# Fitting a minibinder to a cupin protein

How can a small helical protein cover greasy side chains without stranding the polar groups beside them? That is the problem at this site on a quercetin dioxygenase-like cupin family protein from Bacteroidota, where leucines, prolines and aromatic rings lie next to loops with exposed backbone.

The target sequence is: MSTPINHYTDVLKNEVIVFNPGEGEILEIAGNKITLKVTSEISNNQMGVYEILLQPGTVGAQLHYHRYMDETFIVNKGTLTVQLADKTVDAVEGSVVYIPRFTPHAFRNSSDSVVVTTLIFNPGQNREGFFFGLKEILTEHPIDPSKFLKLYDKYDSVSVNPENVLPG

The 81-residue minibinder starts as: MSVSERLLEKLKKYGKNEEGIRKIAKDFIKEYEDAFGIDSEDPELIDFMVSVVKVLLKNPSPIGTQFNLISLVFNQFRKKR

Folding the sequences together gives this model.
Amino acid sequence: MSTPINHYTDVLKNEVIVFNPGEGEILEIAGNKITLKVTSEISNNQMGVYEILLQPGTVGAQLHYHRYMDETFIVNKGTLTVQLADKTVDAVEGSVVYIPRFTPHAFRNSSDSVVVTTLIFNPGQNREGFFFGLKEILTEHPIDPSKFLKLYDKYDSVSVNPENVLPG
Amino acid sequence: MSVSERLLEKLKKYGKNEEGIRKIAKDFIKEYEDAFGIDSEDPELIDFMVSVVKVLLKNPSPIGTQFNLISLVFNQFRKKR
């Protein structure tokens, strides 16, 4: 047994992965785009990192919260509208929006331009599985609304009452 | 008025039969026409909304989750500029 002179008994890794802008597995969902980058599988469930492109005037998600993961947006292009239980925030390019678990939030592109945002979940919770399931449901003919309920049950998403989200 | 209260009001107005459910579906789409840029006369969108109304008539408790699905589907049906 020949160990380096590392007194901490660490085993160093050489596993750097780079995802340049737009790189990753692309899912076209509801006219928008989700790009899978550092998935839960890659990170051994430590995090999930995704990129979302939202067309003008489109909703990313309505008001909901998570029980077991925190969510962070990093706005790469345009202005992301984030709605909370009691206020709306317009997150400009370069903003970081940290949303702890148990915090109701929605997000959309309320502008006339494309929005691109990085989306991070901690821990990962296999969130790519949610996105795969979402694409599958939305491409079925006809769409089965009961499958959407099961998807939410499986992937840690709890909807909140939508009365004040749209149209307003 | 909540989405649940609006659904109940439409049920009283149009009834629960198949023709009534279709009218309820069109009425819901019409409420969001301007916000999403969608067409309440689009037959494919009406058929989708009919399927949602039917699920909610059996079990209305997940209306918030179904509204999330509705929003994503409405993204797909936006009119192009």
């Amino acid at each position: 047994m020949s160990t380096p002179i590392n007194h901490y008994t660490d085993v160093l890794k050489n596993e750097v992965i780079v995802f340049n802008p737009g790189e990753g597995e692309i899912l076209e969902i509801a006219g928008n785009k989700i790009t899978l980058k550092v998935t839960s599988e890659i990170s051994n469930n430590q995090m999930g990192v995704y990129e979302i492109l939202l067309q003008p005037g489109t909703v990313g998600a309505q008001l909901h919260y998570h029980r077991y993961m925190d969510e962070t947006f990093i706005v790469n292009k345009g202005t992301l509208t984030v709605q909370l239980a009691d206020k709306t925030v317009d997150a400009v390019e370069g903003s970081v929006v940290y949303i702890p678990r148990f915090t109701p939030h929605a997000f959309r592109n309320s502008s006339d331009s494309v929005v691109v945002t990085t989306l991070i979940f901690n821990p990962g919770q296999n969130r790519e599985g949610f996105f795969f399931g979402l694409k599958e449901i939305l491409t079925e003919h006809p769409i089965d609304p009961s499958k959407f309920l099961k998807l939410y049950d499986k992937y840690d998403s709890v909807s909140v009452n939508p009365e004040n989200v749209l149209p307003g | 008025m909540s989405v649940s209260e609006r659904l109940l009001e439409k049920l009283k107005k149009y009834g629960k039969n198949e023709e009534g459910i279709r009218k309820i579906a069109k009425d819901f789409i019409k409420e969001y026409e301007d916000a999403f840029g969608i067409d309440s006369e689009d037959p494919e969108l009406i058929d989708f909304m009919v399927s949602v109304v039917k699920v909610l008539l059996k079990n209305p408790s997940p209306i918030g989750t179904q509204f999330n699905l509705i929003s994503l589907v409405f993204n797909q049906f936006r009119k192009k500029r």

Most contacts come from the binder's fourth helix, with others from helices 2 and 3. All structures and outcomes here are computed, so they are plausible but unconfirmed by measurement. Each variant is built on the best design so far, called the reference.

## 1. Asn68Phe and Gln76Val

Would ordering Asn68Phe with Gln76Val give you a better binder? No, the prediction is a far worse one.

On helix 4, Asn68 hydrogen-bonds to the backbone of target Gln62, while Gln76 touches target Ala30. With both amides replaced, the binder has no reliable placement. A bulky ring may not fit at position 68, but either substitution could be responsible.

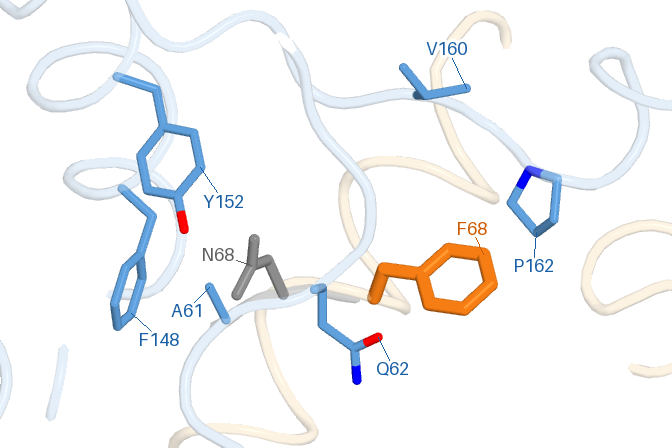
Asn68Phe, with the old side chain gray, the new one orange, and target residues including Gln62, Phe148 and Tyr152 blue. Only one of the repeated predictions is pictured each time, with dashes for its possible hydrogen bonds; the text follows the consensus of the predictions, so the two can differ.

## 2. Val52Thr and Phe67Arg

Do Val52Thr and Phe67Arg make the binder stickier? No, it is predicted to be far less sticky.

Val52 on helix 3 rests against target Pro145, and Phe67 on helix 4 against target Gln62 and Pro162. No dependable complex emerges for the variant. Both substitutions bring polarity to proline rings, which probably prefer nonpolar partners.

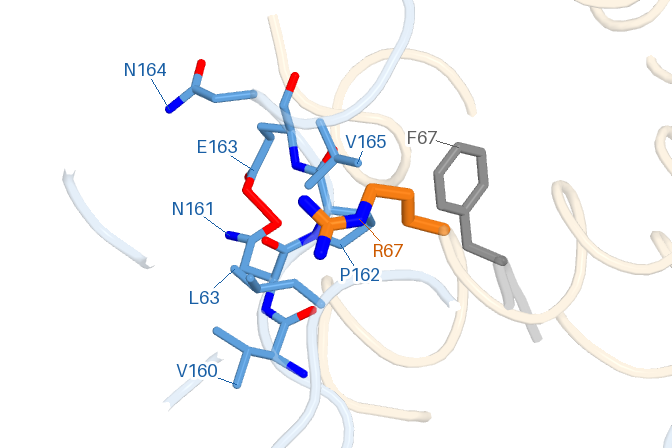
Phe67Arg, overlaid on the earlier pose, near target Leu63, Pro162 and Glu163.

## 3. Phe67Tyr

Would Phe67Tyr hurt the binder's grip? Yes, predicted binding weakens sharply.

The ring that meets target Gln62 and Pro162 gains only a hydroxyl, yet the binder can no longer be placed with confidence. That group may lack room or a hydrogen-bonding partner.

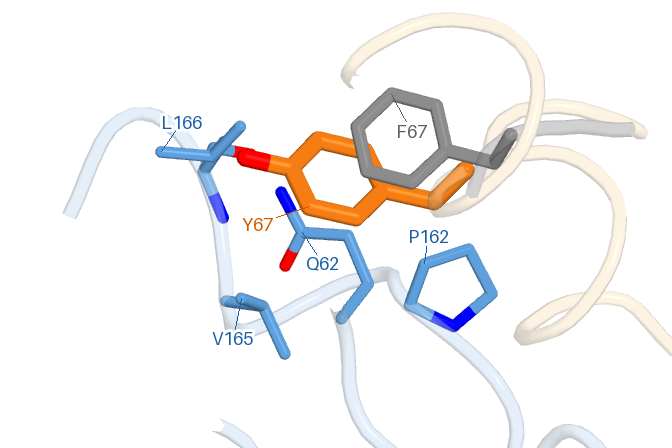
Phe67Tyr, overlaid on the earlier pose, near target Gln62, Pro162 and Leu166.

## 4. Thr65Ala

Does the Thr65Ala variant hold on more tightly? Seemingly not; its modelled grip stays similar, and threonine remains.

Thr65 on helix 4 touches target Phe148, Leu149 and Tyr152 and hydrogen-bonds to target Ser159. Alanine keeps the Phe148 contact and bonds to Ser159 through its own backbone, which may be why the rest can be spared.

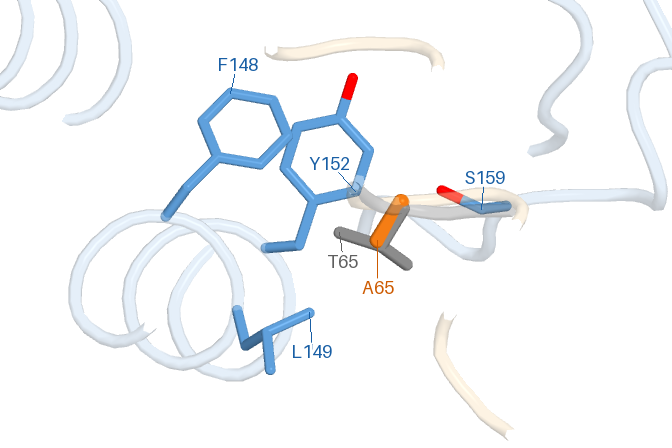
Thr65Ala beside target Phe148, Leu149, Tyr152 and Ser159.

## 5. Phe67Leu

How does Phe67Leu stack up against the reference? It is roughly level in predicted binding and is not adopted.

Leucine gives up target Gln62 but still meets target Pro162. An aromatic ring therefore seems optional here, provided the side chain stays nonpolar.

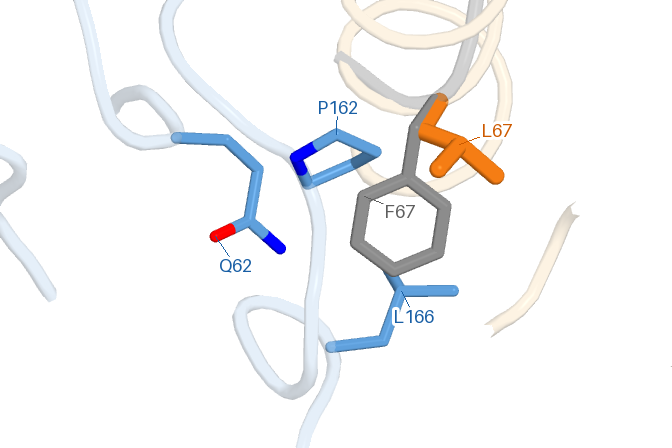
Phe67Leu beside target Gln62, Pro162 and Leu166.

## 6. Leu69Gln

Is Leu69Gln a gain-of-affinity substitution? No, it reduces predicted affinity, so the starting design remains the reference.

Leu69 on helix 4 sits against target Ile143, Pro145 and Phe148. Glutamine instead touches target Tyr152 and hydrogen-bonds to target Ser159, and the binder shifts. The new bond apparently cannot repay the loss of hydrophobic packing.

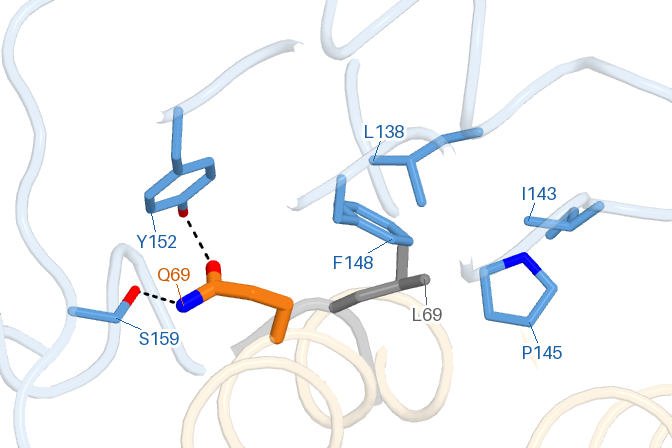
Leu69Gln among target Ile143, Pro145, Phe148, Tyr152 and Ser159.

## 7. Gly37Asn and Asn75Gln

Would Gly37Asn with Asn75Gln give you a better binder? Yes, by prediction, and both enter the reference.

Asn75 on helix 4 hydrogen-bonds to the backbone of target Val59. Glutamine, one carbon longer, also bonds to the backbone of target Ala30, while neighbouring binder Gln76 gains a bond to that of target Leu138. Loop position 37 makes no lasting contact either way, so Gln75 is the likelier contributor, though it is not tested alone.

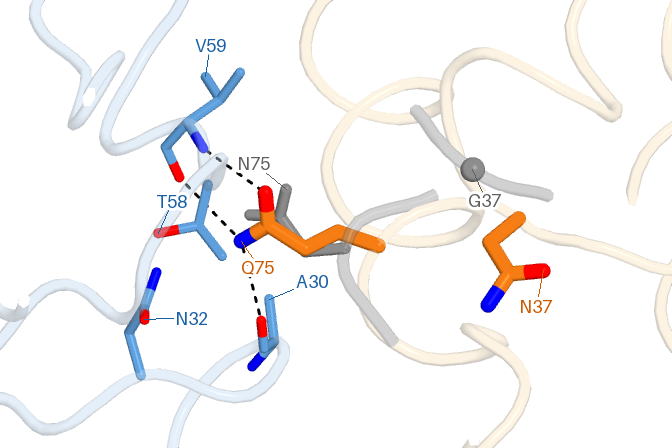
Asn75Gln and Gly37Asn, with target Ala30, Asn32, Thr58 and Val59.

## 8. Leu69Val

Does Leu69Val make the binder stickier? No, it is computed to be less sticky.

Valine keeps target Phe148 and picks up target Tyr152, but misses target Pro145. Binder Thr65 also loses its bond to target Ser159. Being hydrophobic seems insufficient here; leucine's reach and shape probably matter too.

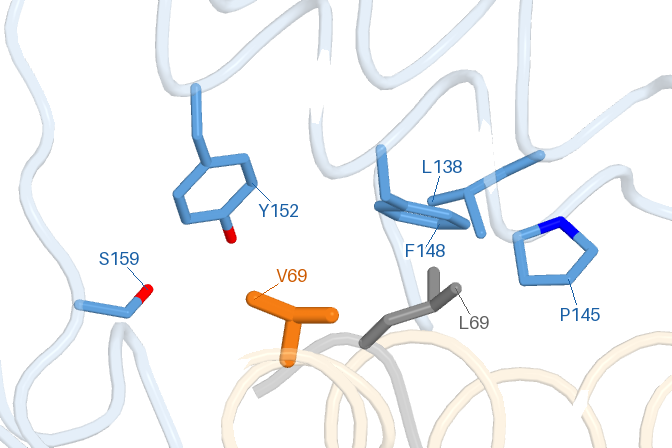
Leu69Val among target Pro145, Phe148 and Tyr152.

## 9. Ser51Phe and Asn68Ile

Would Ser51Phe with Asn68Ile hurt the grip? Yes, binding is expected to weaken greatly.

Ser51 on helix 3 lies against target Pro145, and Asn68 now bonds to target Tyr152 as well as the Gln62 backbone. The variant finds no convincing docking position. Crowding by phenylalanine, loss of the amide's bonds, or both could explain this.

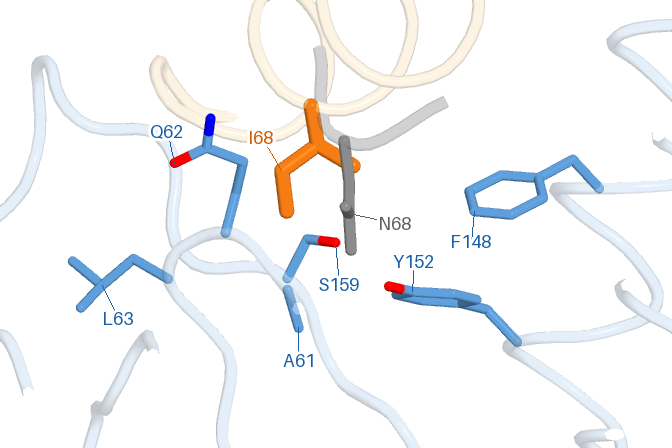
Asn68Ile, overlaid on the earlier pose, near target Gln62, Phe148 and Tyr152.

## 10. Pro62Val

Does the Pro62Val variant hold on more tightly? Seemingly yes, as modelled, and it becomes the reference.

In the loop before helix 4, either residue touches target Leu149, so the local contact does not explain the gain. Elsewhere, binder Tyr32 and Phe36 now reach target Leu166, and Phe36 also meets target Pro167. Removing proline's backbone constraint may let the binder settle differently.

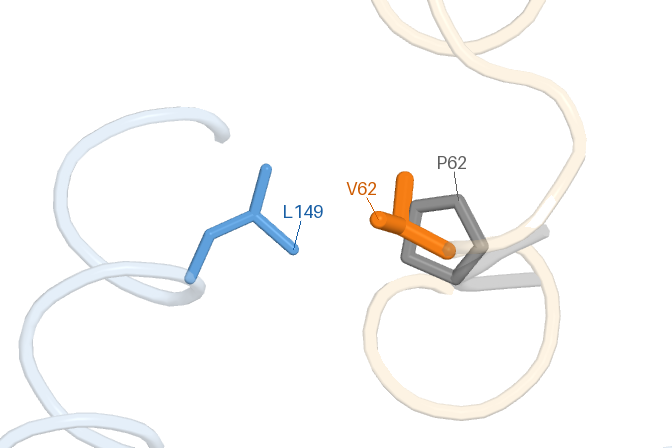
Pro62Val beside target Leu149.

## 11. Asn68Leu and Leu72Val

How does Asn68Leu with Leu72Val compare with the reference? It falls behind in predicted binding.

Leu68 touches the same target residues as asparagine but cannot keep its hydrogen bonds to Tyr152 and Ser159. One helical turn along, Val72 trades target Ala30 and Leu134 for Leu138. Either unsatisfied polar groups or shorter reach could be the cost.

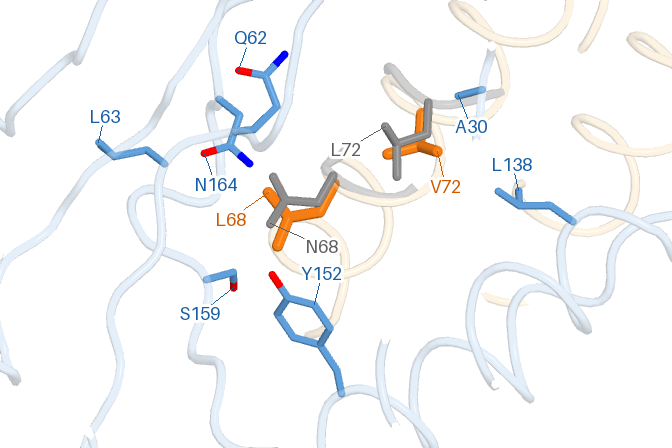
Asn68Leu and Leu72Val among target Ala30, Gln62, Leu138, Tyr152 and Ser159.

## 12. Gln66Leu and Phe67Met

Do Gln66Leu and Phe67Met raise affinity? Yes, predicted affinity improves, and both are carried forward.

On helix 4, Leu66 gives up a bond to the backbone of target Pro145 but still touches Pro145 and Leu149, plausibly suiting their nonpolar surfaces better. Met67 leaves target Pro162 and keeps target Leu166, which binder Phe28 now joins. Binder Glu44 also reaches target His141. Neither substitution can be credited alone.

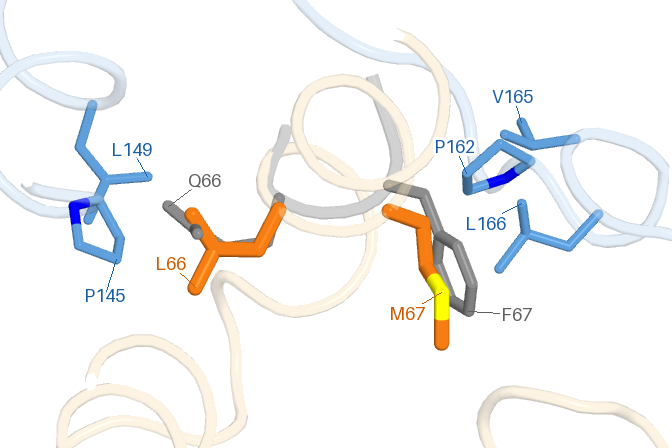
Phe67Met and Gln66Leu beside target Pro145, Leu149, Pro162 and Leu166.

## 13. Ser2His and Tyr32Phe

Would ordering Ser2His with Tyr32Phe give you a better binder? No, the prediction is an equivalent one, so neither is kept.

Near the binder's N-terminus, histidine bonds to target Glu163 just as serine does. On helix 2, Phe32 loses tyrosine's bond to the backbone of target Pro167 but still lies against Leu166 and Pro167. The hydroxyl appears dispensable.

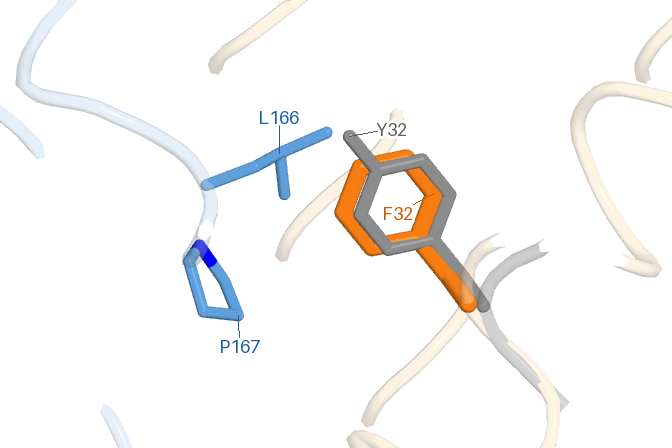
Tyr32Phe beside target Leu166 and Pro167.

## 14. Arg78Val

Does Arg78Val make the binder stickier? No, it is modelled as about equally sticky, and arginine stays.

Just beyond helix 4, Arg78 only grazes target Pro56, Gly57 and Thr58. Valine makes no persistent contact, but there is probably little to lose.

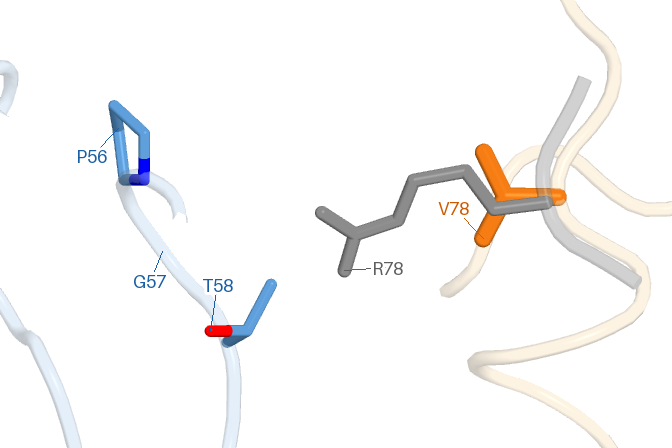
Arg78Val near target Pro56, Gly57 and Thr58.

## 15. Tyr32Val and Met67Tyr

Would Tyr32Val with Met67Tyr hurt the grip? Yes, predicted binding weakens.

Val32 no longer reaches target Leu166 or Pro167, and Tyr67 meets target Gln62 instead of Leu166. Binder Phe28 loses Leu166 too. Uncovering that leucine is a plausible cause, though the two substitutions cannot be separated.

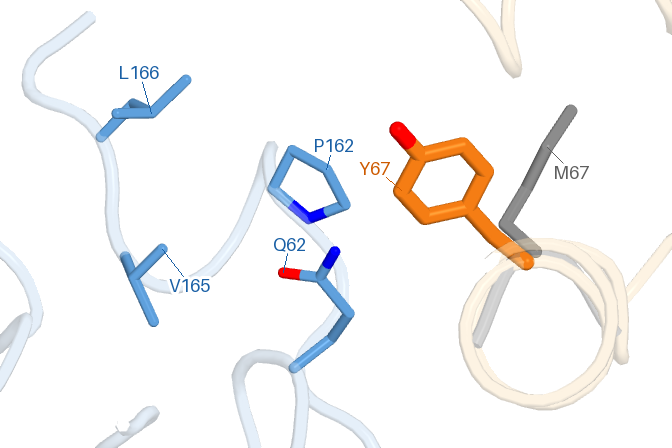
Met67Tyr beside target Gln62, Pro162 and Leu166.

## 16. Leu66Met

Does the Leu66Met variant hold on more tightly? Seemingly not; its computed grip is similar, and leucine stays.

Both side chains touch target Pro145 and Leu149, suggesting that this patch accepts either medium-sized nonpolar residue.

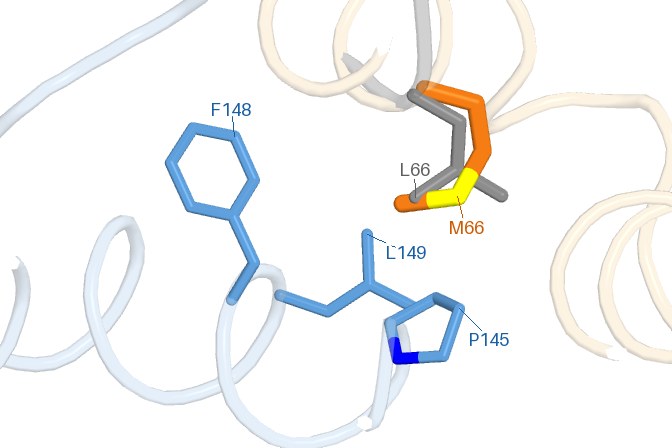
Leu66Met beside target Pro145, Phe148 and Leu149.

## What the predictions favor

The best design is variant 12, which carries Gly37Asn, Pro62Val, Gln66Leu, Phe67Met and Asn75Gln and is predicted to bind far better than the start.

Its sequence is: MSVSERLLEKLKKYGKNEEGIRKIAKDFIKEYEDAFNIDSEDPELIDFMVSVVKVLLKNPSVIGTLMNLISLVFQQFRKKR

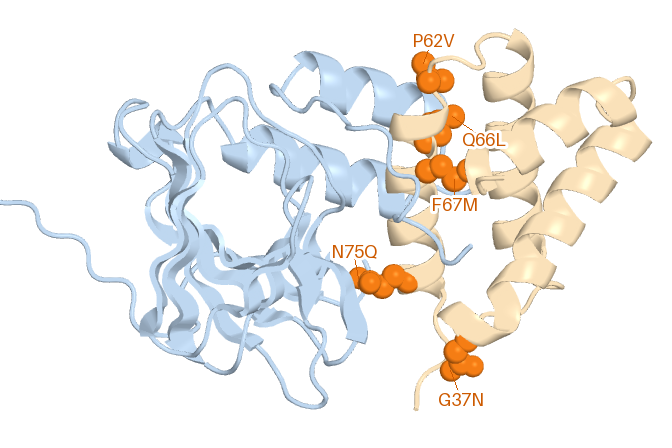
The final complex, with the target pale blue, the binder pale orange and the substituted side chains as orange spheres.

The predictions favor a fourth helix that combines hydrophobic packing with well-placed amides. Facing target Pro145, Phe148 and Leu149, they prefer leucine at binder position 69, leucine or methionine at 66, and valine over proline at loop position 62. Around target Leu166, they favor a nonpolar residue at binder position 67 and probably an aromatic ring at 32.

On the evidence of paired substitutions only, they also favor binder Gln75 for reaching the target's backbone, and retaining Asn68 and Leu72. Binder positions 2, 65 and 78 tolerate the replacements tried.

The predictions argue against shortening binder Leu69 or making it polar, and against tyrosine and probably arginine at 67. Hydrophobic replacements for binder Asn68 are also suspect, since every variant carrying one fares worse.